A tryptophan on a helix, with a cysteine one turn away, marks this site on UPF0102 protein SAMN05720468_11469, from Fibrobacteraceae. The binder is a nanobody, numbered sequentially along its chain. All structures and binding effects described here are computed, and none is measured.

Target sequence: MNKNPQDINASKTNNKPKGNFVETQASAFLMRQGFKILARNYAYRGGELDIVAQENETIVFVEVKSVWNNQQGNPAARVNRDKQKKIWQTACHFLSTQKEFAPKGFDTPCRFDVLSARMYQKPLTFSHIRNAFEGSQVIPRC

Starting nanobody: DVQLQASGGGSVQAGGSLRLSCVASQNLSDFFLVGWYRQVPGSQRERVALIFEKSTSYAGSVEGRFTISRDNAKNSIYLQMNNLKPEDSAVYYCRAFSSSSYWGQGTQVTVSS

In silico complex, binder last:
Amino acid sequence: MNKNPQDINASKTNNKPKGNFVETQASAFLMRQGFKILARNYAYRGGELDIVAQENETIVFVEVKSVWNNQQGNPAARVNRDKQKKIWQTACHFLSTQKEFAPKGFDTPCRFDVLSARMYQKPLTFSHIRNAFEGSQVIPRC
Amino acid sequence: DVQLQASGGGSVQAGGSLRLSCVASQNLSDFFLVGWYRQVPGSQRERVALIFEKSTSYAGSVEGRFTISRDNAKNSIYLQMNNLKPEDSAVYYCRAFSSSSYWGQGTQVTVSS
Repeated sequence: MNKNPQDINASKTNNKPKGNFVETQASAFLMRQGFKILARNYAYRGGELDIVAQENETIVFVEVKSVWNNQQGNPAARVNRDKQKKIWQTACHFLSTQKEFAPKGFDTPCRFDVLSARMYQKPLTFSHIRNAFEGSQVIPRC
Repeated sequence: DVQLQASGGGSVQAGGSLRLSCVASQNLSDFFLVGWYRQVPGSQRERVALIFEKSTSYAGSVEGRFTISRDNAKNSIYLQMNNLKPEDSAVYYCRAFSSSSYWGQGTQVTVSS
């Protein structure tokens, strides 16, 4: 959840301060690329999926990050191990319970992407990192 | 390093039952998803059953006949297999998922007509 023009962390709930602007722009970016948005801010036991999208048959779990200058190097793609564990657990919950979107459950192809929002550009632009971290060791079809 | 030791396989007549067990070398509660897979020679391993917390998922070919369960206190995953058919003959592997996934060594199930 972000709280000023340089807001870098956003609460990902329906009760939204400024951080949801970036997620809304991320969703629009994905839709322009042909993705279907299935869910936003999907939460389970302290974990959260920023955007759950679909590209063809594949469910894509998207983490949205804000990059405040071009000097941040490699970290734009990195999701730390503790956050990865929360994302993996929350994705398992999504796949096992959201039958409308994942009728194949754990047989559903999936992956984990990162969208890095370049906050220092006008208009806002995104770097889309596909398969930003591995899921196949923790979810059968990811 | 996690080791999974599967047992309970064997030969049984069609219509019979078997119960597979899989014991983990570390605390099973560290794994949020566990399950059973099977493989016949020349084919890929196929999912038989998975359990995530209280939610279970089964392959269509075994639903209603097989029951997966887990007992975290005993570090064990079970597969109760009822009304067995010849097409259930395979090597059965347990699998556990956390930050990595781990396979058991497999246990042979042979169902004769």

At the start, binder F32 in CDR1 rests on that tryptophan, W88. In CDR2, F52 sits among target Y44, Q89, C92, H93 and F106, while E53 pairs with target R45. CDR3 reaches target R81, K85 and the loop from Q137 to P140. Each step makes replacements in the baseline, the best design so far.

Q: What do S98D and S99D do in CDR3?

A: They bring a predicted loss. Binder S99 hydrogen-bonds to target R81, whereas D99 keeps only the packing against target K85. D98 gives up a faint touch on target W88 and V138. Despite the basic residues nearby, neither aspartate finds a salt bridge.

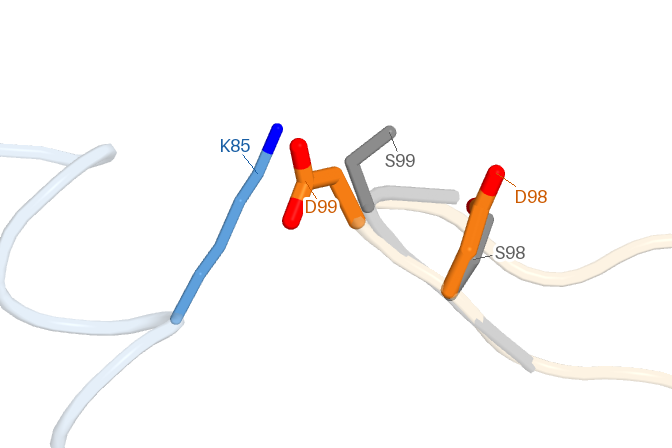
S98D and S99D near target K85, with the old binder overlaid on the new pose, old side chains in gray, new ones in orange and target residues in blue. In every panel, a dashed line is a polar contact in that particular model; some don't hold up in repeat predictions, and the text doesn't count them.

Q: How do L33M, F52Y and S99G fare, one in each CDR?

A: They come out far behind in the prediction. In the baseline, L33 leans on target F106, F52 lies between that ring and the helix, and S99 bonds to target R81. The variant cannot be placed reliably, so no contacts show which replacement matters.

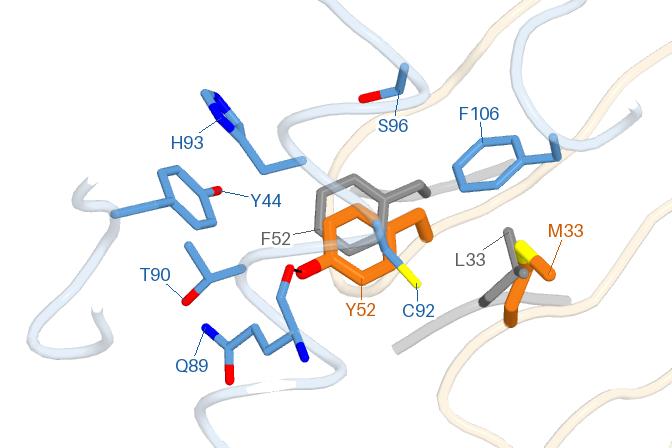
F52Y and L33M with target Y44, C92, H93 and F106.

Q: What follows from S101T in CDR3?

A: Predicted affinity is essentially unchanged, and the baseline stays. S101 shares a backbone hydrogen bond with target Q137, which T101 only grazes. Packing elsewhere is both lost and gained, and new contacts such as binder R47 with target P140 may compensate.

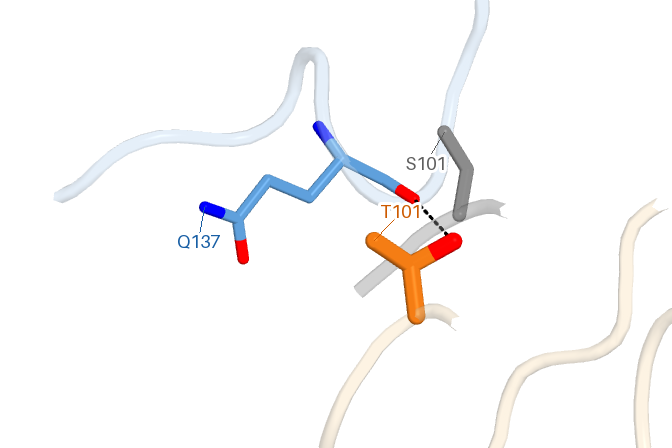
S101T beside target Q137.

Q: What happens with F97L and S98G in CDR3?

A: The pair gives a predicted gain and enters the baseline. F97 lies along target Q137, V138 and P140, while L97 keeps V138 and reaches W88. G98 only brushes the helix, and binder Y37 and R47 now meet target P140. Smaller side chains may let the loop settle differently, though neither replacement is tested alone.

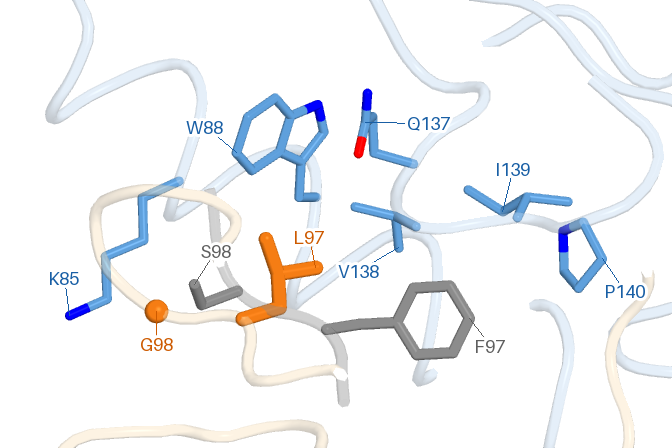
F97L and S98G with target K85, W88 and Q137 to P140.

Q: What is the effect of F32Y, F52Y and S99E, across the three CDRs?

A: Predicted affinity decreases sharply. The baseline packs F32 against target K85, W88 and Q89, and F52 against target C92, H93 and F106, with S99 hardly engaged. No dependable complex emerges for the variant. Burying the added hydroxyls could be costly, but the glutamate may also contribute.

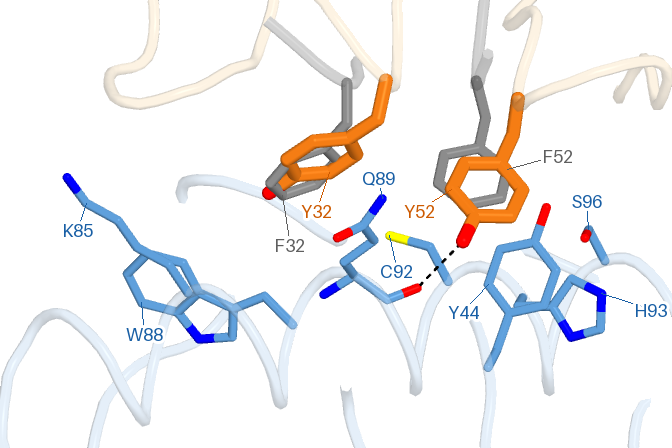
F32Y and F52Y with target Y44, W88, Q89, C92 and H93.

Q: How do L50S and F52H in CDR2 fare with S100W in CDR3?

A: The result is a large predicted loss, with no trustworthy binding arrangement. Binder L50 and F52 both cover target F106 in the baseline, while S100 just reaches target R81. The more polar serine and histidine plausibly make poorer partners for that phenyl ring.

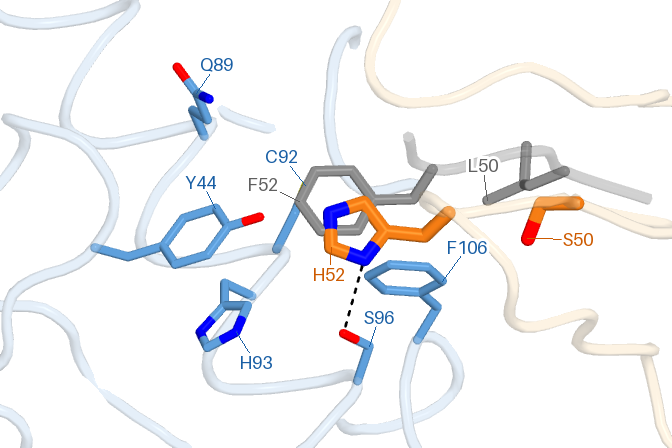
L50S and F52H with target Y44, C92, H93 and F106.

Q: What comes of S55Y in CDR2 with L97W and S100R in CDR3?

A: Predicted affinity increases, and all three are carried forward. Where S55 has no lasting contact, Y55 lies against target S96 and T97. W97 covers target V138 and P140 in place of leucine's W88 and V138. R100 brings a positive charge near target R81, which is normally unfavorable. The added aromatic surface may outweigh that, but the effects are not separated.

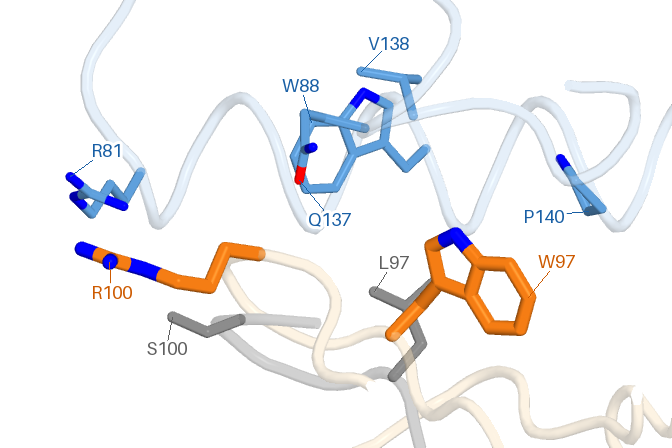
L97W and S100R with target R81, W88, V138 and P140.

Q: What do E53D in CDR2 and S99L in CDR3 do?

A: This variant comes out behind in the prediction. E53 hydrogen-bonds to target Y44 and forms a salt bridge with target R45, but D53, one carbon shorter, scarcely reaches either. L99 adds target K85 to serine's packing on R81, and binder W97 loses target P140. The shortened acid is a likely cause.

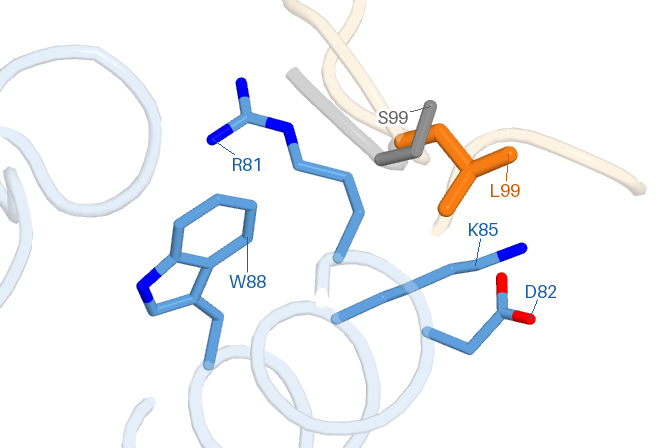
S99L with target R81, D82, K85 and W88.

Q: What happens with F52R in CDR2?

A: This replacement alone causes a large predicted loss. The phenyl ring nestles among target Q89, C92, H93 and F106, and with arginine the binder's position becomes uncertain. A flexible, charged side chain appears ill suited to this partly aromatic patch.

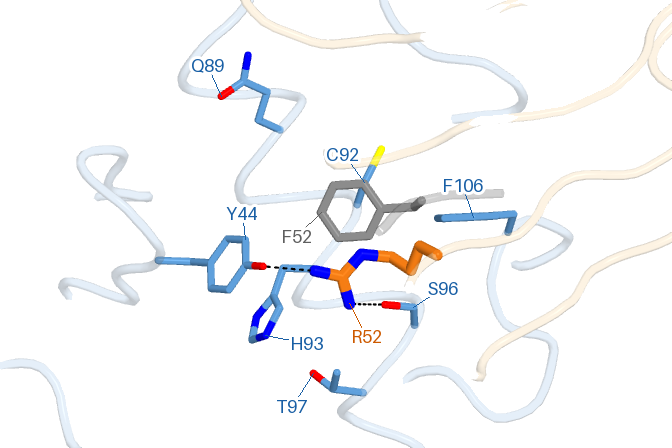
F52R with target Y44, Q89, C92, H93 and F106.

Q: How do F32H, Y55H and G98I fare, one in each CDR?

A: They finish far behind in the prediction. F32 spans target K85, W88, Q89 and C92, whereas H32 merely skims Q89. H55 preserves the packing on target S96 and T97, and I98 loses glycine's light contact with the helix. The contacts point toward position 32, although a branched residue at 98 could also strain CDR3.

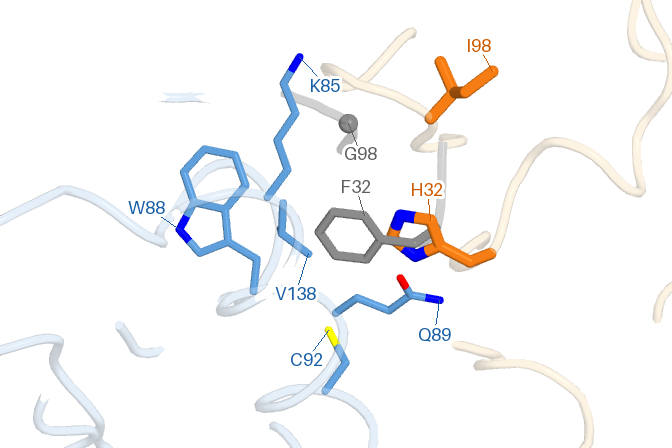
F32H and G98I with target K85, W88, Q89, C92 and V138.

Q: What follows from S57G in CDR2?

A: It comes out ahead in the prediction and joins the baseline. Serine and glycine both just graze target F106, so the local contact does not explain this. Elsewhere, binder L33 gains target W88 and C92, binder Q44 hydrogen-bonds to target R141, and binder L50 leaves target P140. Glycine's backbone freedom may permit a small repositioning.

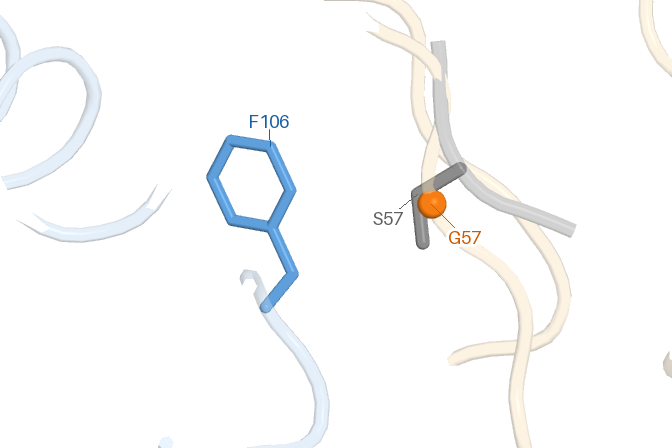
S57G beside target F106.

Q: What is the effect of E53Q in CDR2 with R95K and S101I in CDR3?

A: Predicted affinity decreases greatly. Q53 retains the hydrogen bond to target Y44 but, being neutral, loses the salt bridge to target R45. Position 95 stays marginal. I101 keeps the backbone pairing with target Q137, trading serine's additional hydrogen bond for packing along that loop. Framework bonds to target R141 and D107 also disappear, so several polar losses may add up.

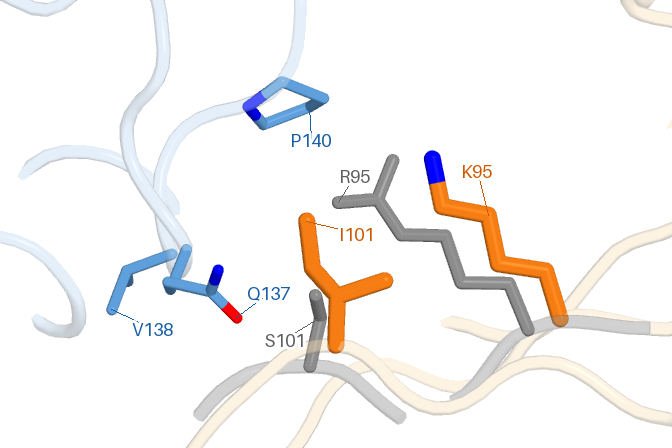
S101I and R95K with target Q137, V138 and P140.

Q: What does F52N do in CDR2?

A: It produces a large predicted loss. F52 touches target Y44, C92, H93 and F106, while the asparagine variant has no convincing fit. Since a neutral amide suffers as arginine does, the missing hydrophobic ring is the likelier explanation than charge alone.

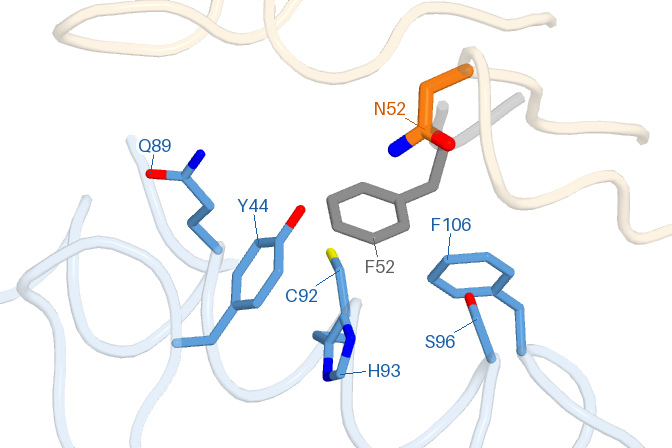
F52N overlaid on the earlier design's pose, with target Y44, C92, H93 and F106.

Q: What comes of F32Y in CDR1 with L50I and F52S in CDR2?

A: The prediction puts them far behind and leaves the complex unresolved. The baseline uses F32 on the helix around target W88, and L50 and F52 on target F106. Removing the ring at 52 may suffice, so little can be concluded about Y32 or I50.

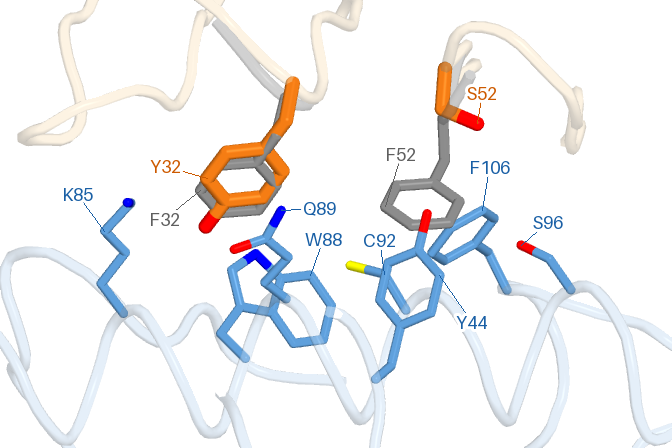
F32Y and F52S overlaid on the earlier design's pose, with target Y44, W88, C92 and F106.

Q: How does L33N in CDR1 fare with G98E and R100K in CDR3?

A: A large predicted loss follows, and the new contacts cannot be assigned. In the baseline, L33 rests on target W88 and C92, G98 skirts target K85, and R100 sits near target R81. Lysine conserves the charge, so suspicion falls more on the polar residue at 33 or the added bulk and charge at 98.

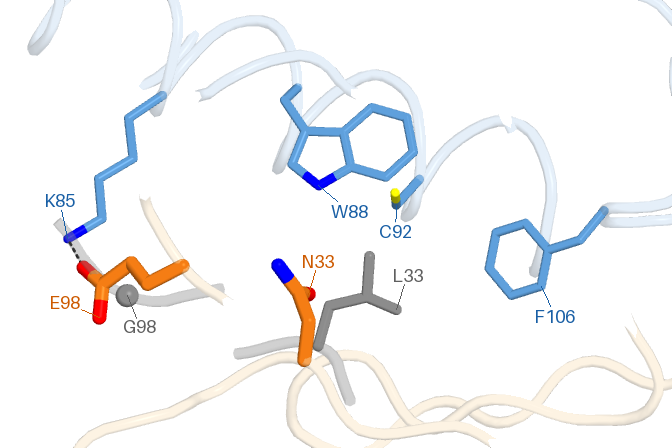
L33N and G98E with target K85, W88, C92 and F106.

Q: What happens with F52T in CDR2 and W97E in CDR3?

A: Predicted affinity decreases steeply, with no credible placement of the binder. Besides the ring at 52, the variant gives up an indole that packs against target W88 and P140 and hydrogen-bonds to the backbone of target V138. Threonine and glutamate probably cannot supply comparable nonpolar surface.

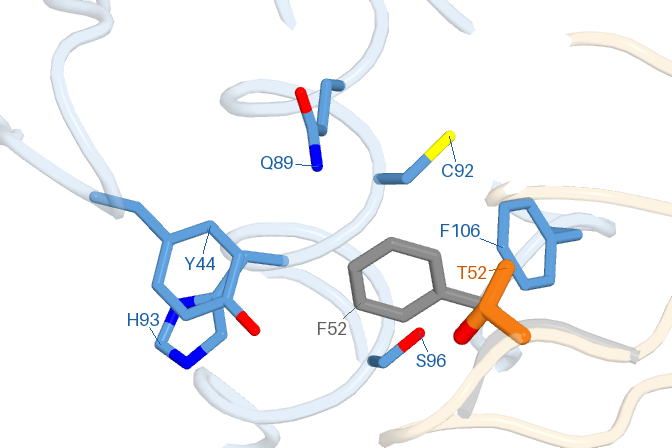
F52T overlaid on the earlier design's pose, with target Y44, C92, H93 and F106.

Q: What do L33P, E53D and S99R do, one in each CDR?

A: Together they bring a large predicted loss. P33 still meets target W88 and C92, but its binder neighbor F32 loses W88. D53 again forfeits the bonds to target Y44 and R45, and R99 exchanges serine's faint contacts for one with target Q137. Proline may distort CDR1, compounding the cost of the shorter acid.

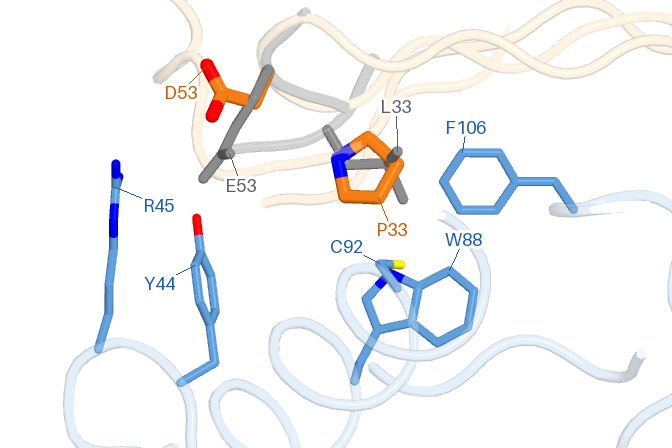
L33P and E53D with target Y44, R45, W88, C92 and F106.

Q: What is the effect of E53S and Y55P in CDR2 with S101D in CDR3?

A: The variant lands far behind in the prediction. S53 loses target Y44 and R45, P55 loses target S96 and T97, and D101 keeps only a glancing contact where serine hydrogen-bonds to target Q137. Binder F52 also slips off target F106. Any of these changes could contribute.

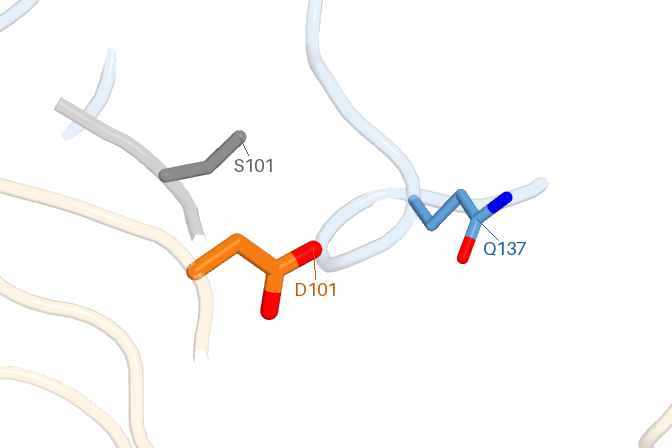
S101D beside target Q137.

The best design overall is the baseline reached with S57G. It carries S55Y, S57G, F97W (by way of leucine), S98G and S100R, and shows a large predicted gain over the start, with a confidently modelled interface.

Final nanobody: DVQLQASGGGSVQAGGSLRLSCVASQNLSDFFLVGWYRQVPGSQRERVALIFEKYTGYAGSVEGRFTISRDNAKNSIYLQMNNLKPEDSAVYYCRAWGSRSYWGQGTQVTVSS

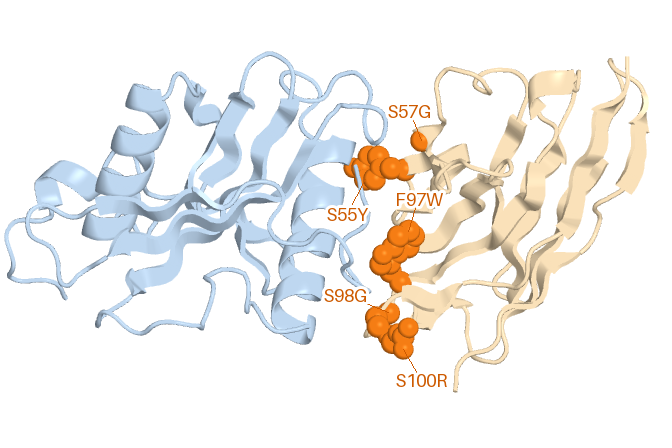
The whole final complex, with the target in pale blue, the binder in pale orange and side chains that differ from the start as orange spheres.

Against this target, the predictions favor a hydrophobic center with polar bonds around it. The clearest preference is phenylalanine at binder position 52, against target Y44, C92, H93 and F106. Every variant that changes it suffers a large predicted loss, though only arginine and asparagine are tried alone. Combined replacements also support keeping binder F32 and L33 over target W88, and binder L50 on target F106.

Around that center, the favored design has glutamate at 53, with the length and charge to engage target Y44 and R45, and tyrosine at 55 against target S96 and T97. Tryptophan at 97 spans target W88 and P140. Serine at 101 bonds to target Q137, although threonine does about as well on the starting design. In the framework, R47 pairs with target D107 and Q44 with target R141, but neither is varied. Glycine is favored over serine at 57 and, less certainly, at 98.

The predictions argue against making the central side chains polar, shortening or neutralizing binder E53, and adding acids at binder 98 and 99 merely because the neighboring target surface is basic.